Side-chain swaps in a minibinder against cytidine deaminase

The surface of cytidine deaminase covered by this 70-residue minibinder consisted of the exposed face of a helix, a neighbouring strand and nearby loops. Alanine, leucine and valine made part of it nonpolar, with arginines and aspartates around the edges. The binder lay across it with two helices joined by a loop. All structures and outcomes described here came from computation, not from experiment.

Target sequence: MELRDTDRALVQAATAVAKLRCRSEHHTVAAAARTADGRVFTGVNVHHVSGGSCAELIVVGTAATQGVTGLETIVTVADRGRAVIAPCGRCQQVLRDYFPALRVIIGSVEALRVVPIGELPREHRGEDEQGSTPASASSSGLPATRTGATG

Starting binder sequence: NPLLEALRERAEEIFARIQRIINAMFDIAIFGGEEDSEENDKAVDRVLQIFLIFFEIVFRIARLFKRLLQ

Predicted structure:
């Protein structure tokens, strides 16, 4: 799908929110979504070892609170806005079910591209693990990955 | 209706141009200056607020023009 100026603007909104608000282990990912009529909703994740909420789902809930049931485009960023990431498999499933025509911005900040939600892999292990590994994944000698300051 | 179509095309061109200018200002605010300074964070927050308001107004006006012109 073709990248629009509004898609670049949406990435910038998500990047700003990540820079301003993702400053602790509790919030590490930001998302932004746009309606067809130009409303923008932003959100940050809720990070917790018991399971949290993805930034994308926080955005969906925020839009729903405002009576908005249709989203056109979504983007997710991590690393305080320095990295564009794909939604995880669970969030992809919810987004696909709720918004079958959703456009998803992926790639990198320097090389953005837009993909329909239905064309994302249901389980994309490499991209889903950008920034974090599943907490219970077994591996030997790994104490550095779960210590304090990162969420 | 050729005059109305010309006005609509001009308006869309102007909106796209303004949006590119705002995007450029946004890039400067986010990536220019001191990355973790309180002053830069305040600048980014102000630009984000202006951007969100402008974005919604521009799209609502463009949608209104689209409905009026059909």
């Amino acid at each position: 799908m073709e990248l629009r100026d509004t898609d670049r603007a949406l990435v910038q909104a998500a990047t700003a929110v990540a820079k301003l608000r993702c400053r602790s282990e509790h919030h590490t990912v930001a998302a932004a979504a746009r309606t067809a009529d130009g409303r923008v909703f932003t959100g940050v994740n809720v990070h917790h070892v018991s399971g949290g909420s993805c930034a994308e789902l926080i955005v969906v809930g925020t839009a729903a609170t405002q009576g908005v049931t249709g989203l056109e485009t979504i983007v997710t960023v991590a690393d305080r806005g320095r990295a564009v990431i794909a939604p995880c498999g669970r969030c992809q499933q919810v987004l696909r079910d709720y918004f079958p025509a959703l456009r998803v911005i992926i790639g990198s900040v320097e090389a953005l591209r837009v993909v329909p939600i239905g064309e994302l892999p249901r389980e994309h292990r490499g991209e889903d693990e950008q920034g974090s590994t599943p907490a219970s994944a077994s591996s030997s000698g790994l104490p550095a990955t779960r210590t304090g300051a990162t969420g | 209706n050729p005059l109305l179509e010309a006005l609509r095309e001009r308006a869309e061109e102007i909106f796209a141009r303004i949006q590119r200018i705002i995007n450029a200002m946004f890039d400067i605010a986010i990536f220019g200056g001191e990355e973790d300074s309180e002053e830069n964070d305040k600048a980014v927050d102000r630009v984000l607020q202006i951007f969100l308001i402008f974005f919604e107004i521009v799209f609502r006006i463009a949608r209104l023009f689209k409905r009026l012109l059909q």

Each variant was made from the best design so far, called the reference, and compared with it. All swaps were in the binder.

The swap D45S, in the second helix, ranked far lower than the starting design. Aspartate had rested against target L20 and formed a salt bridge with target R21. Serine is shorter and uncharged, so losing that pairing was a plausible cause, although the variant could not be placed on the target reliably.

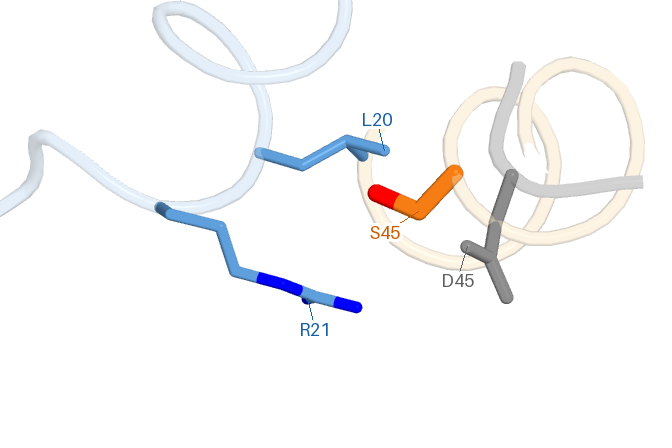
D45S overlaid on the reference pose near target L20 and R21, with the old side chain in gray, the new one in orange and target residues in blue. Here and below, any dashes link polar atoms that lie close in one sampled model; the discussion ignores those that don't recur across predictions.

With D36E in its loop, the binder was predicted to bind much more weakly. Aspartate had paired with target R80, and glutamate offered the same charge on a longer side chain. The variant's position was uncertain, and the contacts did not explain so large a drop.

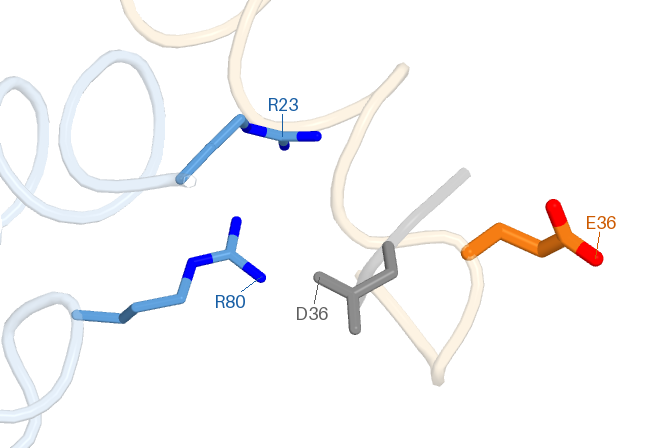
D36E superimposed on the reference pose, with target R23 and R80.

Combining F26D in the first helix with D36T in the loop gave a variant that ranked lower. Binder F26 had covered target Q12, A13 and A16, while binder D36 had bridged to target R80. No dependable pose emerged. Putting a charge against alanines could have been costly, as could removing the loop's salt bridge, but the effects could not be separated.

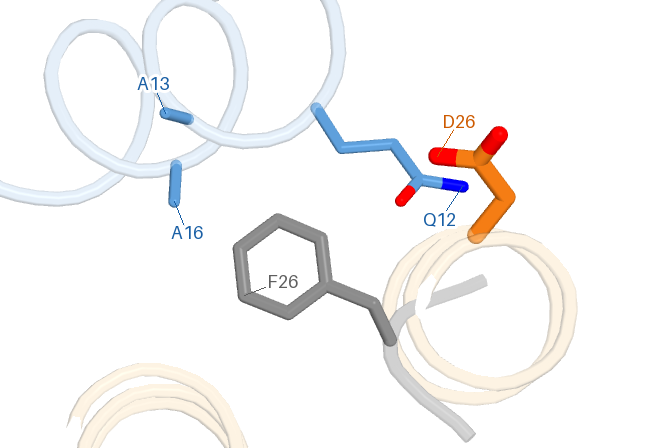
F26D laid over the reference pose beside target Q12, A13 and A16.

D41E, early in the second helix, was predicted to bind more weakly. The original aspartate touched target L20 and paired with target R23. Since the charge was preserved, the extra length may have fitted poorly, but the modelled complex was too uncertain to show how.

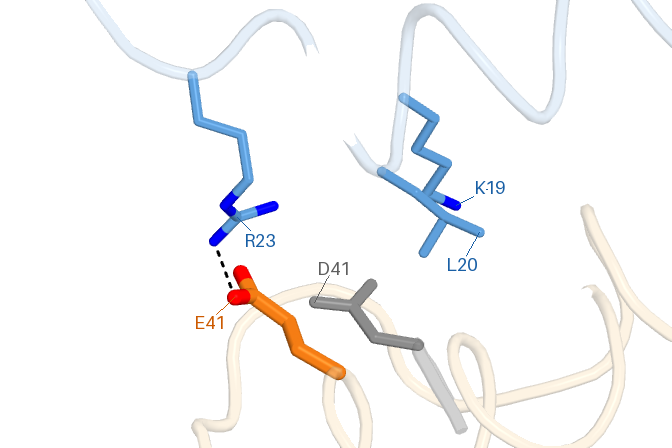
D41E with target K19, L20 and R23.

The D45E variant ranked far higher and replaced the starting design as the reference. Like aspartate, glutamate lay against target L20 and formed a salt bridge with target R21. Elsewhere, binder L48 gained contact with target V17, and binder F59 exchanged target G38 for R39. The additional methylene may have maintained the charge pair while letting the second helix settle more favorably. Together with the serine result, this suggested that both charge and reach mattered here.

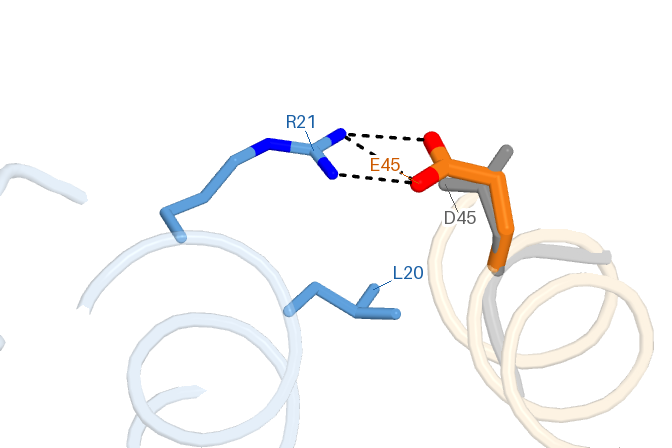
D45E beside target L20 and R21.

Introducing D41Y gave a design predicted to bind far more weakly than the new reference. A bulky aromatic ring replaced the compact acid next to target L20 and R23. Crowding would fit both this result and the one for glutamate at this position, though there was no trustworthy pose to confirm it.

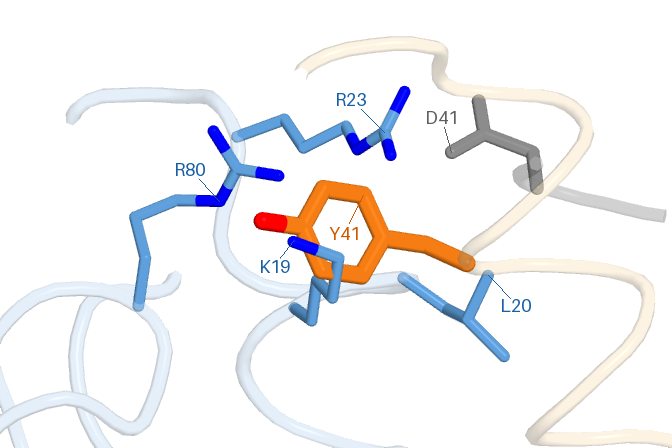
D41Y overlaid on the reference pose among target K19, L20, R23 and R80.

F59L, toward the far end of the second helix, ranked much lower. Phenylalanine had lain against target D37 and R39, whose side chains offer carbon surface as well as charge. Leucine is also hydrophobic but lacks the broad, flat face that may have suited this patch. Its own contacts could not be assigned with confidence.

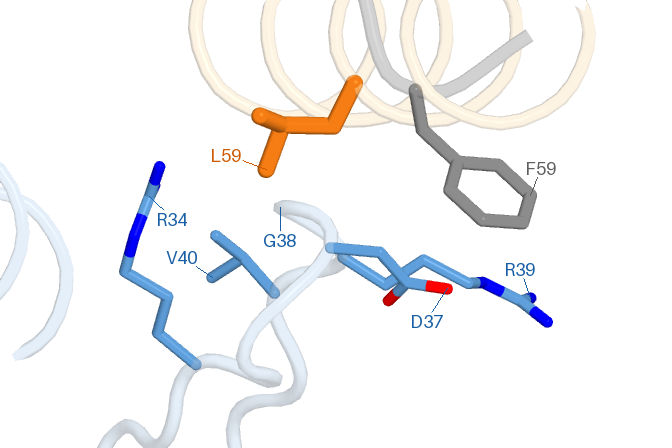
F59L placed on the reference pose, with target R34, D37, G38, R39 and V40.

For D41G, the prediction was much weaker binding. Glycine removed the side chain that had met target L20 and R23, and the binder's placement became uncertain. Because glycine also makes a backbone more flexible, a less stable start to the second helix was a possible cause.

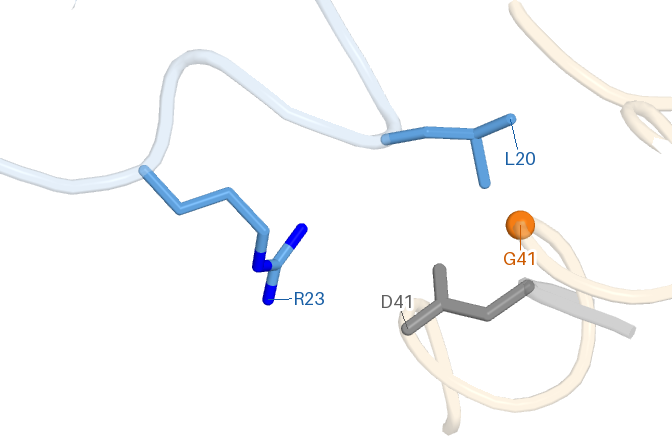
D41G near target L20 and R23.

The loop swap D36E, now made with binder E45 present, ranked about level with the reference and was not kept. In this reference, aspartate paired with target R23 and R80, whereas glutamate held only R80. The contrast with its earlier result suggested that the cost of a swap depended on how well the rest of the interface was seated.

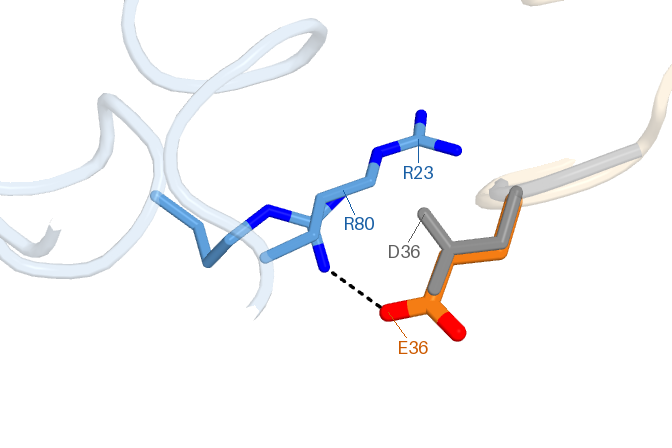
D36E alongside target R23 and R80.

I30L, in the first helix, was predicted to bind more tightly and was carried forward. Isoleucine had touched only target T15 in the reference, while leucine spread across target Q12, T15 and A16. Binder D36 also gained a salt bridge with target K19, and binder N23 lost its packing against target Q12. Leucine branches farther from the backbone and generally favors helices, either of which could have improved the fit against the target helix.

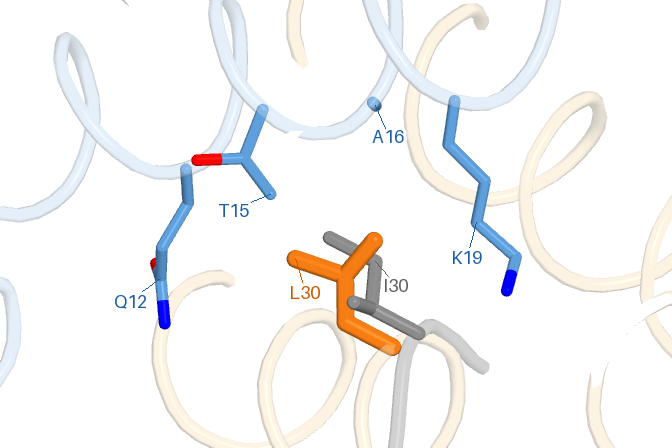
I30L with target Q12, T15, A16 and K19.

A variant carrying Q19M and F26T, both in the first helix, ranked lower. Methionine kept glutamine's contact with target D5 and added target T6 and A9. Threonine still met target Q12 but no longer reached A13 as the ring had. Among other shifts, binder L30 gained contact with target K19, binder D36 lost its bridge to that lysine, and binder F51 left target V40 and gained Q12. Reduced nonpolar cover at position 26 may have outweighed the gains, but neither swap was tested alone.

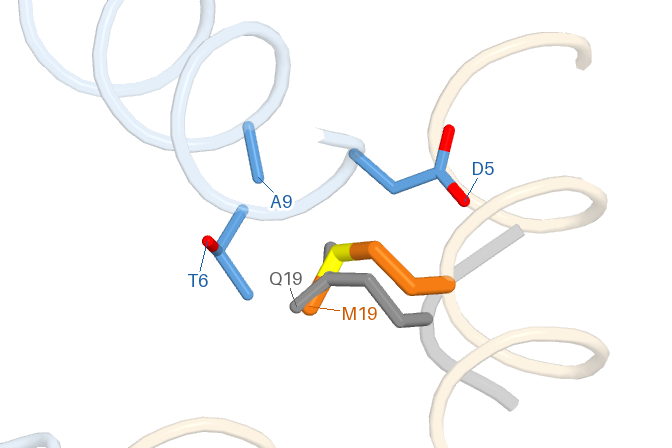
Q19M beside target D5, T6 and A9.

Together, V58K and A62R in the second helix ranked higher, and both entered the reference. Neither original residue had a persistent contact with the target. The new lysine only grazed target T6, and the arginine found no lasting partner, so direct contacts did not explain the gain. Longer-range attraction to nearby target acids was one possibility, with no way to credit either swap individually.

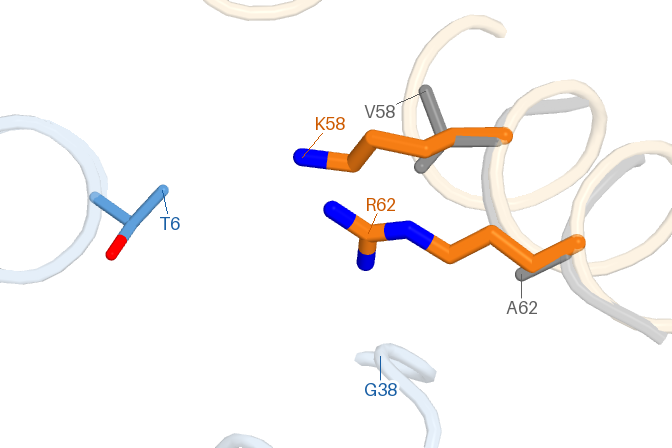
V58K and A62R with target T6 and G38.

The first-helix pair N23G and L30P was predicted to bind more weakly. Asparagine had hydrogen-bonded to the backbone of target D5 and touched target A9, whereas glycine retained only a backbone hydrogen bond to target Q12. Proline gave up leucine's contacts with target Q12, T15 and A16 and merely brushed K19. Binder F31 picked up target A16, but binder Q19 and F26 lost target D5 and A13, respectively. Both new residues tend to disrupt helices, so either could have contributed.

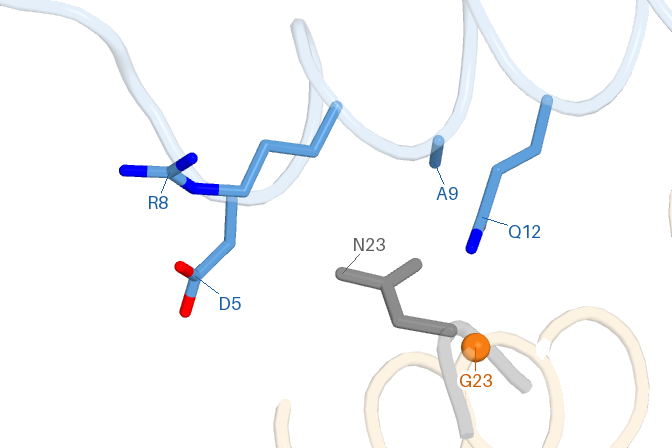
N23G among target D5, R8, A9 and Q12.

F55S, in the second helix, ranked higher and became the reference. Phenylalanine had contacted target T6 and V40, and serine kept only V40. Meanwhile, binder R62 gained a hydrogen bond to the backbone of target D37. Removing the large ring may have let this end of the helix approach the target loop, trading some packing for a polar contact.

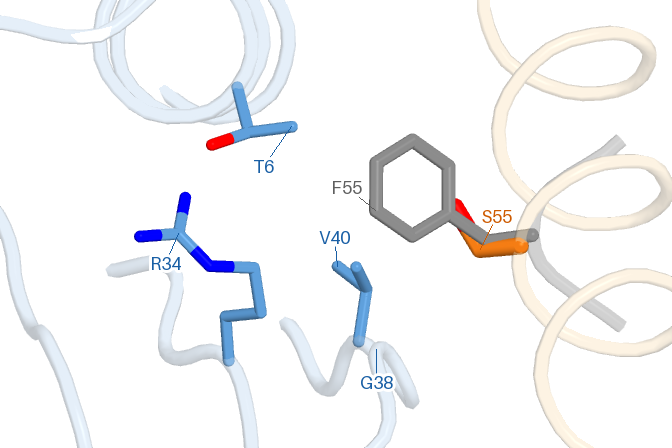
F55S with target T6, R34, G38 and V40.

D36I left predicted binding essentially unchanged, and the reference stood. Aspartate's salt bridge with target R80 gave way to isoleucine resting against target R23, while the backbone of binder G33 gained a hydrogen bond to target K19. Either these contacts compensated, or the bridge contributed little in this design.

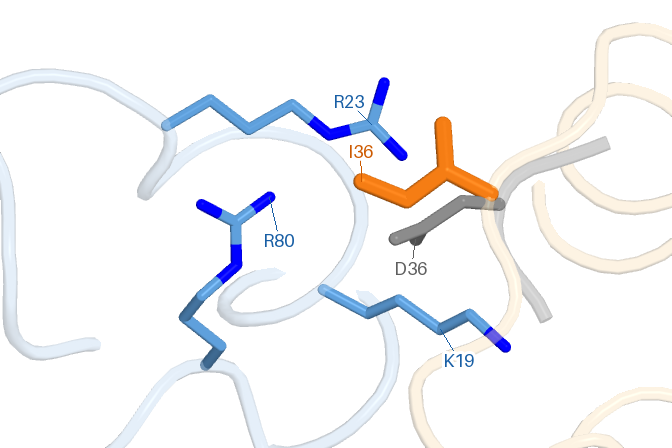
D36I near target K19, R23 and R80.

At the same position, D36Q ranked about the same as the reference and was not adopted. Neutral glutamine lost the pairing with target R80 and made no consistent contact in its place. This favored the view that the bridge was dispensable by this stage, as charge pairs exposed to water often are.

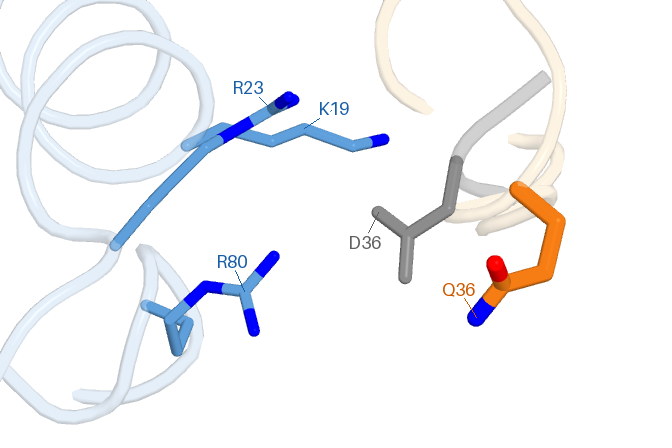
D36Q with target K19, R23 and R80.

The F59Y variant was predicted to bind about as tightly as the reference, so phenylalanine stayed. Both rings lay against target D37 and R39, and the added hydroxyl brought no evident benefit. Set beside the leucine result, this pointed to aromatic shape as the useful property.

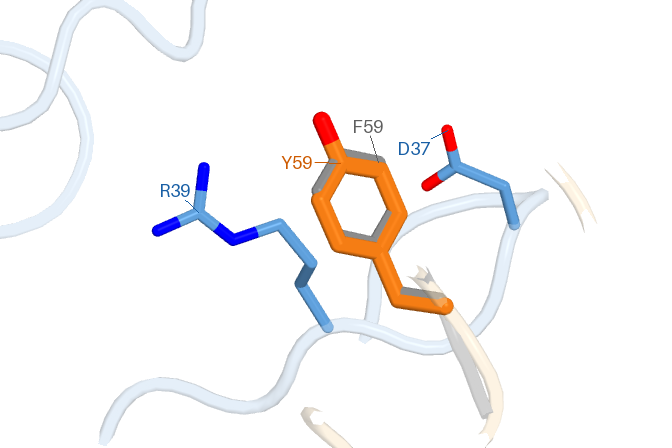
F59Y beside target D37 and R39.

With D41A, the ranking hardly moved, and aspartate was retained. Alanine lost the salt bridge with target R23 and only skimmed target L20. However, binder D36 took up the pairing with that arginine, and the backbone of binder L30 gained a hydrogen bond to target K19. An acid at position 41 therefore appeared optional in this design. Alanine may have been tolerated because it is both small and helix-friendly, although glutamate, tyrosine and glycine had been tested in earlier references.

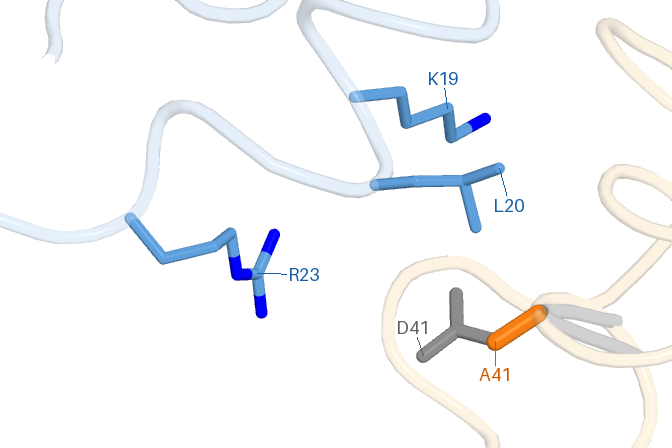
D41A alongside target K19, L20 and R23.

The best design overall carried I30L, D45E, F55S, V58K and A62R. It ranked far higher than the start, and its interface was predicted with confidence.

Final binder sequence: NPLLEALRERAEEIFARIQRIINAMFDIALFGGEEDSEENDKAVERVLQIFLIFSEIKFRIRRLFKRLLQ

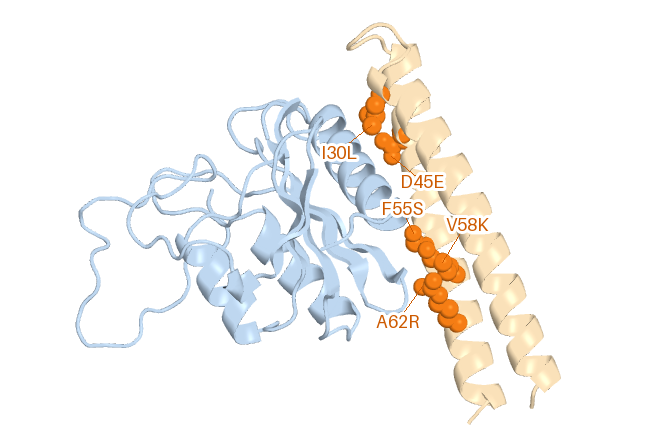
The whole final complex, with the target in pale blue, the binder in pale orange and side chains that differ from the start as orange spheres.

The predictions favored a binder with a nonpolar centre, in which F26, L30, V44, L48 and F51 covered the target helix from A9 to L20. Leucine was preferred to isoleucine at binder position 30, and binder N23 and D27 supplied hydrogen bonds to target Q12 alongside. The clearest preference was for the longer acid, glutamate, at binder position 45, opposite target R21. Along the target's D37 to V40 stretch, the favored binder had a small serine at 55, an aromatic ring at 59, and lysine and arginine together at 58 and 62. Binder E35 and E56 also paired with target R82 and R39, respectively, though neither was varied.

Binder position 36 accepted varied side chains in the later references, while position 41 did best with aspartate or alanine. The predictions argued against larger residues or glycine at 41, serine at 45 and leucine at 59. On the less direct evidence of paired swaps, they also disfavored small polar replacements for binder F26 and helix-breaking residues in the first helix.